The target is a GAF domain-containing protein from Variovorax.

Target sequence: MRPSRLTQAESTDSNVRKRRIEMDAELFSVLSKVALDEARLQHARMVLREIPSGALQRLAAALDCDWATYWKVDPVAMTLRAAVVWSKPGLQTASLQSNTVARRLSLSEGTAGHVWRSRHSIWTTDLVRDMCLPRSLDARAAGMQGGIWIPVQTDAEVFGVVEMLGTKIPPPSLSLLAAADRLGLELATLLV

Starting minibinder sequence: MIREVMFKFTFTNEDGETWNHLIIDDVDEDDVEDVLRDNYEDVVEVEGEEDGITIDGDYEYLD

Folding the sequences together gives this model.
């Protein structure tokens, strides 16, 4: 019964290109599931007690993102700190890298801290507006325009926040935010 | 003694492009070389199918 918007296209090639440029929740879920399934296969063959170092890379690459940080909760200090950082080949990110490694975030501090408190993903196309200084300007200088932050959690606790930044992050939708939240629940299965 | 350590793996492809994979953890100084090797093996497993990629691994203390 769901109508197909593709059947109403006058110019099939034009409509197909427009749809391919725009990430929807189905594409997000397919790409992230493929990346996570690959990470789970590697995890099963290795004794890992934390998020696999390559899972973040696989996920970011699959979603065509340029940068990823896993912000781990330090429950003693009550801060987030970077545990894993990845950037794509050829990106000049020295300032962003330095400021990420040095940074500690309190609950509700920065976008990652806000996601930690709210337990809901944030998706933005305007890093300067929505991400704290100085990292927002570092990311902009490296060419990134938007970002996605996803709580890695169970019902009981937040383990951390995945941060993915990119040059062309599509506008959010309720279905994209729901898909991101589901990904965070699935990522937590790598930690238990 | 437990120290905060950044493990840095720098990849280079045949085109000369580079990228980093950083792992930051609290590690006993006596174990740091073993942890470097374990992290290297995990990182190589992710990239192990690609010809022409070199990986350089090192660490530094952050604290």
């Amino acid at each position: 019964m769901r109508p197909s918007r593709l059947t109403q296209a006058e110019s099939t090639d034009s409509n197909v290109r427009k749809r391919r440029i725009e990430m929807d929740a189905e594409l997000f879920s397919v790409l992230s599931k493929v990346a996570l399934d690959e990470a789970r296969l590697q995890h099963a063959r290795m004794v890992l007690r934390e998020i696999p170092s390559g899972a973040l890379q696989r996920l970011a690459a699959a979603l065509d993102c340029d940068w990823a940080t896993y912000w781990k909760v330090d429950p003693v200090a009550m801060t987030l700190r970077a545990a894993v950082v990845w950037s794509k080949p050829g990106l000049q990110t020295a300032s962003l890298q330095s400021n990420t490694v040095a940074r500690r975030l309190s609950l509700s501090e920065g976008t990652a801290g806000h996601v930690w408190r709210s337990r809901h993903s944030i998706w933005t196309t305007d890093l300067v507006r929505d991400m704290c200084l100085p990292r927002s300007l570092d990311a902009r200088a490296a060419g990134m325009q938007g970002g996605i932050w996803i709580p890695v959690q169970t019902d009981a606790e937040v383990f951390g926040v995945v941060e993915m930044l990119g040059t062309k992050i599509p506008p959010p939708s309720l279905s994209l935010l729901a898909a991101a939240d589901r990904l965070g629940l699935e990522l937590a299965t790598l930690l238990v | 003694m437990i120290r905060e350590v950044m493990f840095k793996f720098t990849f280079t492809n045949e085109d000369g492009e580079t990228w980093n994979h950083l792992i930051i953890d609290d590690v006993d100084e006596d174990d740091v070389e073993d942890v470097l090797r374990d992290n290297y093996e995990d990182v190589v497993e992710v990239e192990g199918e690609e010809d022409g990629i070199t990986i350089d691994g090192d660490y530094e203390y952050l604290d």

Every structure and binding outcome here comes from computation, with nothing measured.

## Round 1: Arg37 and Val46

What happens with glutamate in place of both Arg37 and Val46 on the binder's helix? Arg37 has no lasting contact with the target, while Val46 rests against target Gly54.

Result: The pair is computed to be favorable and becomes the template, the design on which further substitutions are made. Glu46 hydrogen-bonds to target His43 and the Gly54 backbone, and its own backbone bonds to target Arg58. Elsewhere, binder Asn20 loses its bond to target Gln97. Glu37 finds no partner, so the polar contacts at position 46 are the likelier explanation, though neither substitution is tested alone.

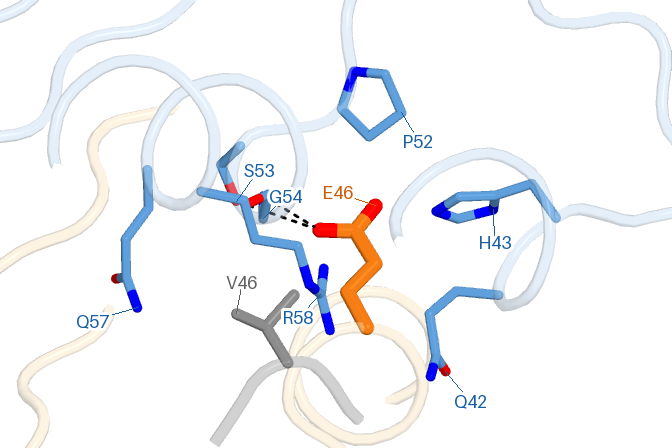
Glutamate (orange) in place of Val46 (gray), with target residues including His43, Gly54 and Arg58 in blue. Each close-up shows one of several predicted models, with close polar atoms joined by dashes; the text goes by what most predictions agree on, which may be fewer bonds.

## Round 2: Asn20 and His21

On the binder's second strand, Asn20 grazes target Val85, Trp86 and Ser87, while His21 hydrogen-bonds to target Ser53 and Gln57 and leans on Trp86. What of aspartate in place of Asn20 and leucine in place of His21?

Result: This combination is computed to be favorable, and both substitutions enter the template. Asp20 hydrogen-bonds to target Gln97, Leu21 lies against target Ser53 and Gln57, and binder Glu46 trades its bonds to target His43 and Gly54 for a salt bridge with Arg58. The histidine's hydrogen bonds appear dispensable, but the gain cannot be assigned to either substitution.

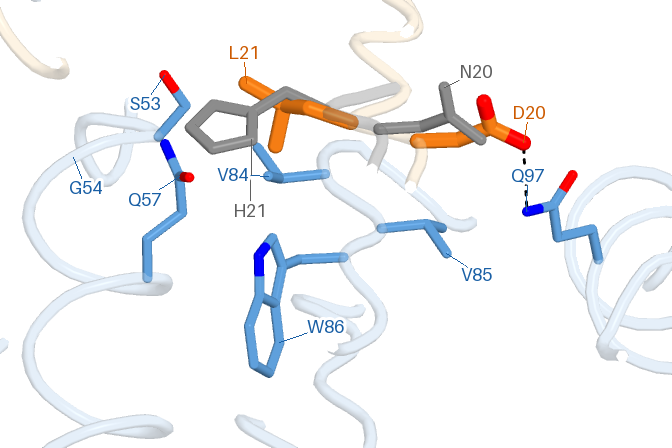
Aspartate in place of Asn20 and leucine in place of His21, near target Ser53, Gln57, Trp86 and Gln97.

## Round 3: Ile23 and Glu46

Binder Ile23 touches target Ser53, and Glu46 meets target Gln42 and Gly54 while pairing with Arg58. How do shorter side chains fare, with serine in place of Ile23 and aspartate in place of Glu46?

Result: The computed effect is neutral, and the template stands. Ser23 only brushes target Ala83, while Asp46 preserves the salt bridge. Charge may matter more than length at position 46.

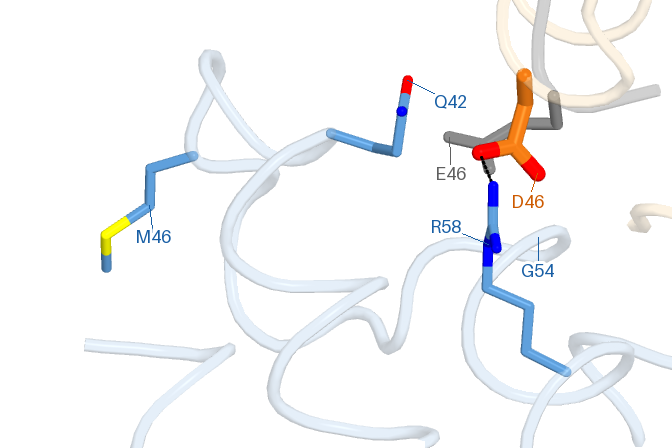
Aspartate in place of Glu46, near target Gln42, Gly54 and Arg58.

## Round 4: Glu45

Binder Glu45 only just reaches target Gln42. What does histidine in place of Glu45 do?

Result: It is computed to make little difference and is not kept. His45 hydrogen-bonds to the backbone of target Gln42 and rests against that residue and Met46. These added contacts may only repay the cost of taking polar groups out of water.

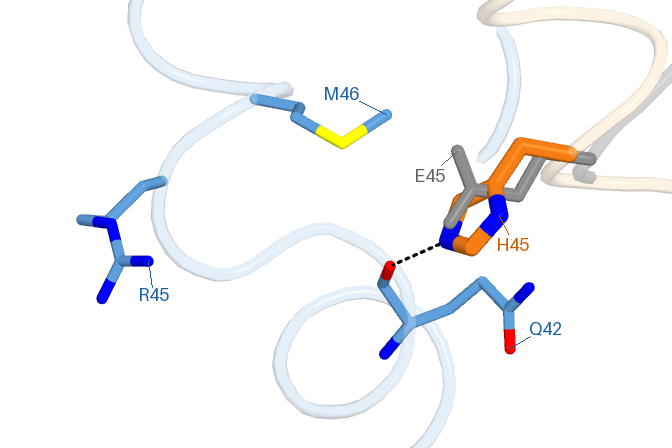
Histidine in place of Glu45, near target Gln42, Arg45 and Met46.

## Round 5: Thr18 and Leu62

Binder Thr18 shares a backbone hydrogen bond with target Gly90, and Leu62 sits against target Val101. What follows from isoleucine in place of Thr18 and histidine in place of Leu62?

Result: The pair is computed to be neutral, leaving the template unchanged. The binder shifts on the target, yet Ile18 keeps the backbone bond, which needs no particular side chain. His62 still touches target Val101 and also bonds to its backbone.

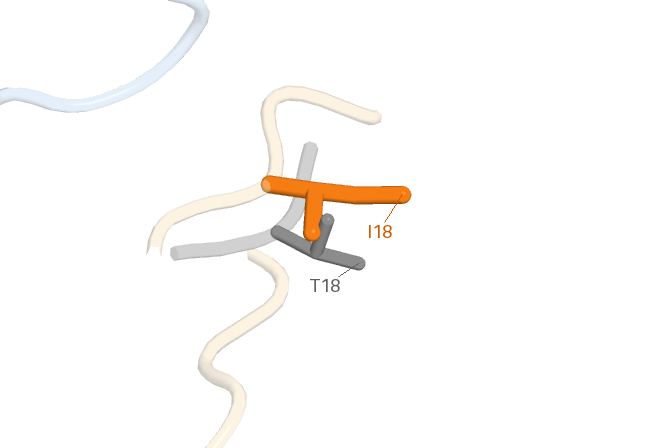
Isoleucine in place of Thr18, with no target residue near enough to show.

## Round 6: Glu4 and Phe11

On the binder's first strand, Glu4 forms salt bridges with target Arg81 and Arg104, and Phe11 skims target Gln57. How does the design respond to lysine in place of Glu4 and leucine in place of Phe11?

Result: The change is computed to be strongly unfavorable and is discarded. Lys4 puts a positive charge beside both arginines, Leu11 has no stable contact, and binder Leu21 loses touch with target Gln57. Turning attraction into repulsion is the likeliest cause, although losing the phenylalanine could contribute.

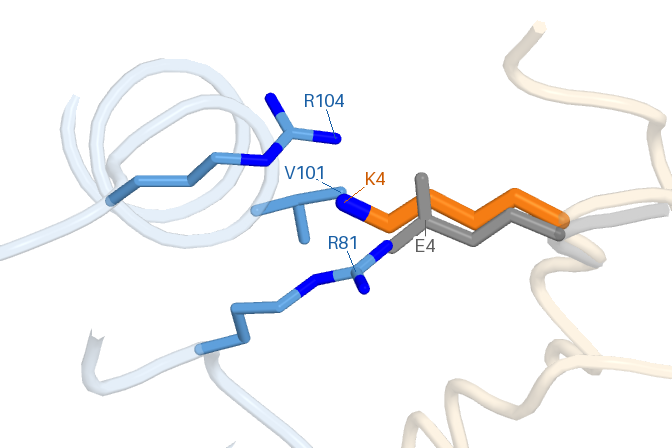
Lysine in place of Glu4, near target Arg81 and Arg104.

## Round 7: Asp20 and Ile24

Binder Asp20 bonds to target Gln97. Ile24 covers target Ala82 and Ala83, pairing backbones with the latter. What about glutamine in place of Asp20 and leucine in place of Ile24?

Result: Together they are computed to be unfavorable, so neither is retained. Both hydrogen bonds survive and Leu24 reaches target Val101, but binder Trp19 and Leu62 lose contact with target Lys88 and Val101, respectively. The longer glutamine or the differently branched leucine may disturb how the strand sits.

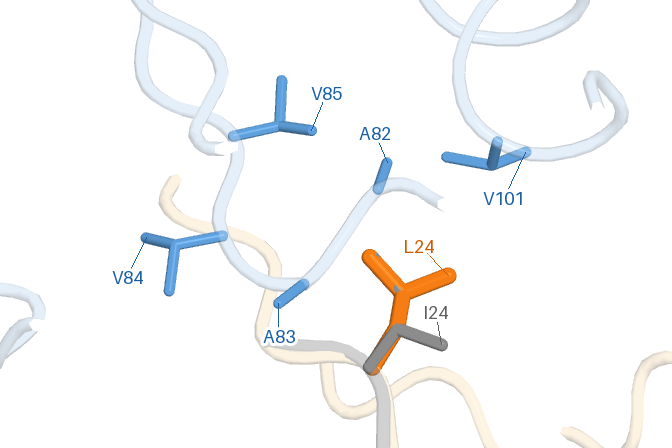
Leucine in place of Ile24, near target Ala82, Ala83 and Val101.

## Round 8: Asp42

Asp42, on the binder's helix, has no consistent partner on the target. Does methionine in place of Asp42 matter?

Result: The substitution is computed to be neutral and is set aside. Met42 meets target Met46, while binder Glu46 exchanges its salt bridge for hydrogen bonds with target Ser53, Gly54 and Arg58. The gains and the loss may cancel.

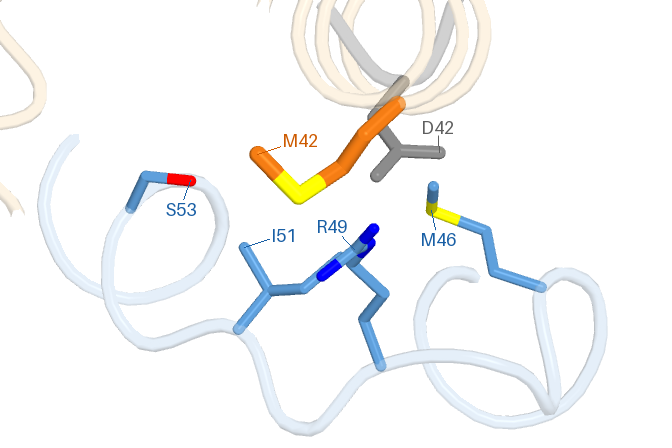
Methionine in place of Asp42, near target Met46 and Ile51.

## Round 9: Glu17 and Ile24

Binder Glu17 lightly touches target Pro89 and Gly90, and Ile24 lies on target Ala82 and Ala83. What if lysine in place of Glu17 accompanies leucine in place of Ile24?

Result: The computed outcome is essentially unchanged, and the template stays. Lys17 remains peripheral, and Leu24 again adds target Val101. Since leucine is tolerated here, glutamine at position 20 becomes the likelier source of the setback in round 7.

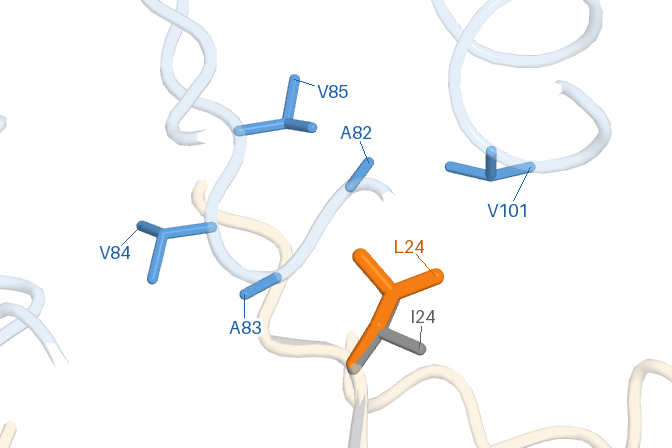
Leucine in place of Ile24, beside target Ala82 through Val85 and Val101.

## Round 10: Trp19

Binder Trp19 spreads across Lys88 and Pro89 in a target loop. What comes of tyrosine in place of Trp19?

Result: This single substitution is computed to be strongly unfavorable, and tryptophan stays. Tyr19 touches target Pro89 but loses Lys88, and the backbone bond between binder Thr18 and target Gly90 disappears. The broader indole ring probably holds this stretch against the loop in a way the smaller ring cannot.

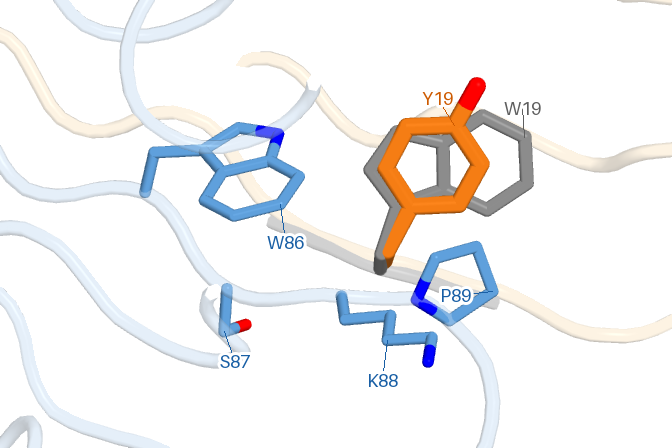
Tyrosine in place of Trp19, near target Lys88 and Pro89.

## Round 11: Leu22 and Glu45

Binder Leu22 pairs backbones with target Val85 and nestles against Val85 and Gln97, while Glu45 grazes target Gln42. What do alanine in place of Leu22 and aspartate in place of Glu45 bring?

Result: They are computed to be highly unfavorable and are dropped. Ala22 keeps only the backbone bond, and Asp45 has no regular contact. Binder Met6 and Asp20 also lose target Val101 and Gln97, respectively. Because Glu45 contributed little contact, a gap left by the leucine is the more plausible cause.

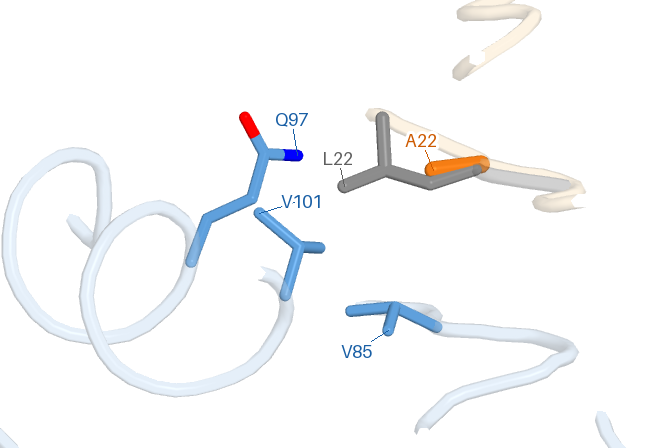
Alanine in place of Leu22, near target Val85, Gln97 and Val101.

## Round 12: Met6 and Leu62

Binder Met6 and Leu62 both lean on target Val101. How does that patch take phenylalanine in place of Met6 and isoleucine in place of Leu62?

Result: Computed to be strongly unfavorable, the pair is not carried forward. Both new residues still touch Val101, while binder Trp19 loses target Lys88 and Glu45 gains a backbone bond to target Gln42. These contacts do not clearly explain so large a penalty.

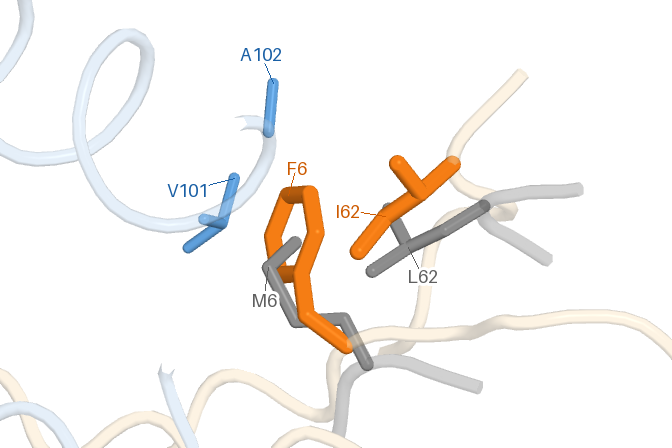
Phenylalanine in place of Met6 and isoleucine in place of Leu62, near target Val101 and Ala102.

## Round 13: Asn39

Asn39, on the binder's helix, makes no sustained contact with the target. What happens with leucine in place of Asn39?

Result: The substitution is computed to be favorable and joins the template. Leu39 settles against target Val47 and Leu48. Its binder neighbors engage too, with Asp38 touching Val47 and Asp42 bonding to that residue's backbone. Covering this hydrophobic loop probably anchors the helix, outweighing some lost packing at binder positions 20 and 21.

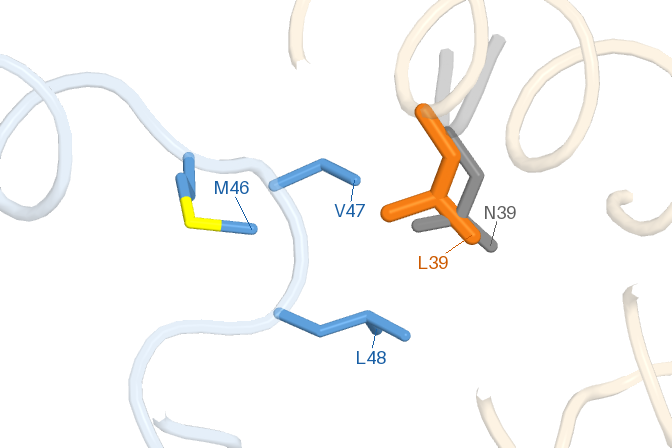
Leucine in place of Asn39, near target Met46, Val47 and Leu48.

## Round 14: Asp25

Binder Asp25 sits at the fringe of target Leu48 and Ile51. What is the effect of removing its charge, with asparagine in place of Asp25?

Result: The effect is computed to be neutral, so aspartate remains. Asn25 lies more closely against both residues, but a polar amide probably gains little from hydrophobic neighbors.

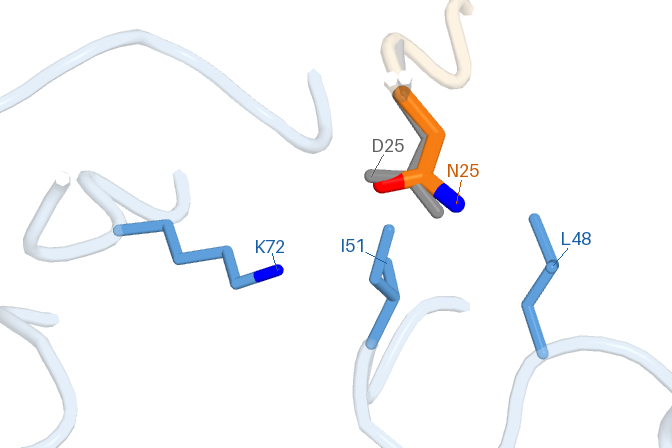
Asparagine in place of Asp25, near target Leu48, Ile51 and Lys72.

## Round 15: Asp20

Binder Asp20 still hydrogen-bonds to target Gln97. How does serine in place of Asp20 compare?

Result: Serine is computed to be unfavorable and is not adopted. It loses the bond and only brushes target Val85, Trp86, Ser87 and Gln97. Serine may be too short, but glutamine kept the bond in the unfavorable round 7, so aspartate's geometry or charge may count as well.

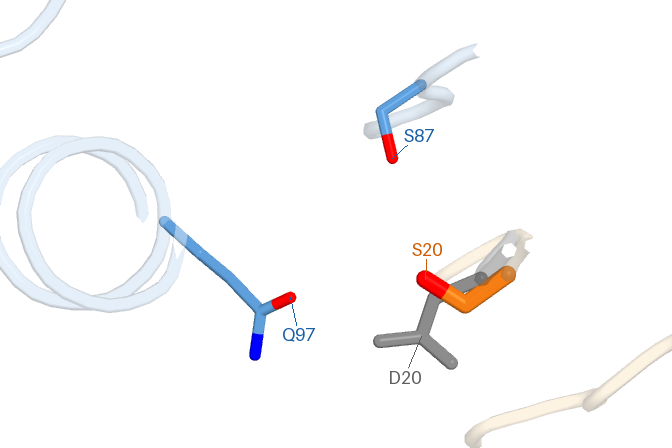
Serine in place of Asp20, near target Ser87 and Gln97.

## Round 16: Leu21 and Ile24

Binder Leu21 now contacts target Gln57 and Trp86, and Ile24 contacts target Ala82, Ala83 and Val101. What of valine in place of Leu21 and phenylalanine in place of Ile24?

Result: The template holds, as this pair is computed to be very unfavorable. Val21 makes only glancing contacts, and Phe24 keeps the isoleucine's partners. Binder Trp19 loses target Lys88, and both Asp38 and Leu39 lose target Val47. Too little bulk at position 21, too much at 24, or both may unseat the binder.

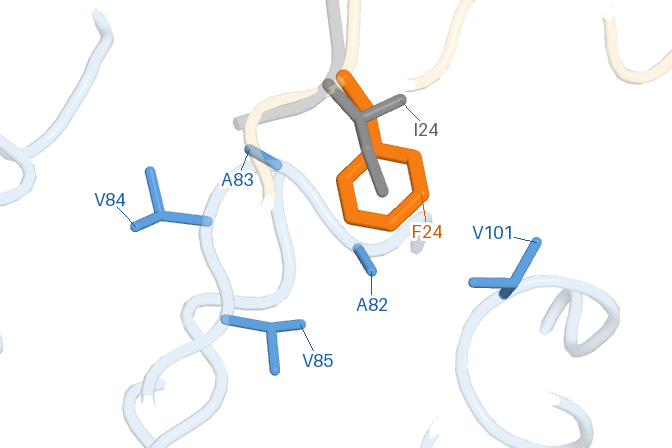
Phenylalanine in place of Ile24, near target Ala82, Ala83 and Val101.

## Round 17: Glu17

Binder Glu17 now rests on target Gly90. Does aspartate in place of Glu17 change anything?

Result: It is computed to be neutral and is left out. Asp17 touches target Pro89 as well as Gly90. With lysine also tolerated in round 9, this position seems fairly indifferent to length and charge.

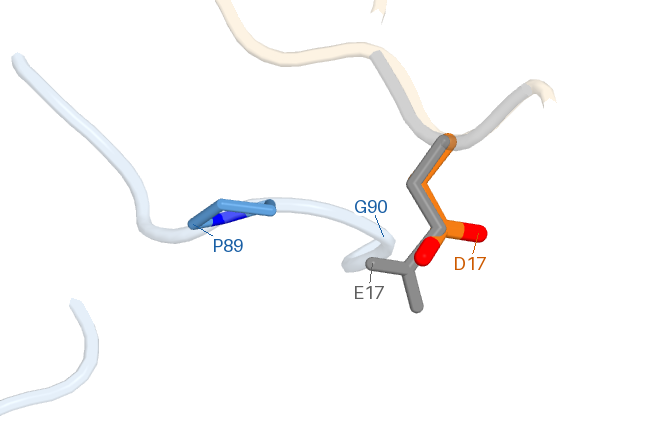
Aspartate in place of Glu17, near target Pro89 and Gly90.

## Round 18: Met6 and Glu45

Binder Met6 touches target Val101, and Glu45 now forms a salt bridge with target Arg45. What follows from alanine in place of Met6 and lysine in place of Glu45?

Result: The pair is computed to be neutral, and the template is unchanged. Ala6 loses contact, Lys45 merely grazes target Gln42, and binder Leu22 loses its packing against target Val85. The contacts do not explain this tolerance, though neither the methionine nor that salt bridge appears essential.

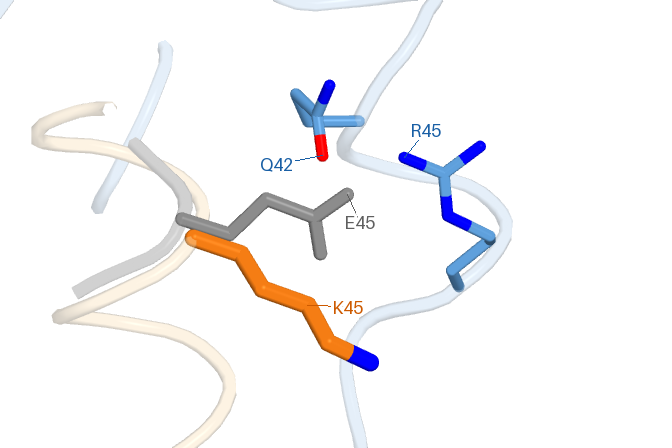
Lysine in place of Glu45, near target Gln42 and Arg45.

## What the target wants

The best design is the template from round 13, carrying Asp20, Leu21, Glu37, Leu39 and Glu46. It is computed to be far more favorable than the start, with a confidently predicted interface.

Final sequence: MIREVMFKFTFTNEDGETWDLLIIDDVDEDDVEDVLEDLYEDVVEEEGEEDGITIDGDYEYLD

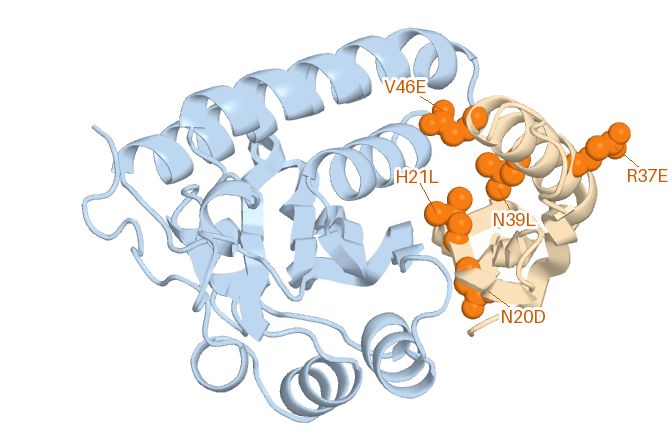
The final complex, with the target pale blue, the binder pale orange and side chains that differ from the start as orange spheres.

The predictions favor a binder strand whose backbone at positions 18, 22 and 24 bonds to target Gly90, Val85 and Ala83. Along it, they favor tryptophan at 19 against target Lys88 and Pro89, aspartate at 20 for target Gln97, and leucines at 21 and 22 against target Trp86 and Val85, respectively. Position 24 suits isoleucine or leucine over the target's alanines.

Around that strand, they favor leucine at binder position 39 for target Val47 and Leu48, an acidic residue at 4 facing target Arg81 and Arg104, and another at 46 facing target Arg58. Binder positions 17, 23, 25, 42 and 45 appear more forgiving.

The predictions argue directly against tyrosine at binder position 19 and serine at 20. On the less certain evidence of paired substitutions, they also discourage a positive charge at 4, glutamine at 20, smaller side chains at 21 or 22, an aromatic ring at 24, and phenylalanine at 6 combined with isoleucine at 62.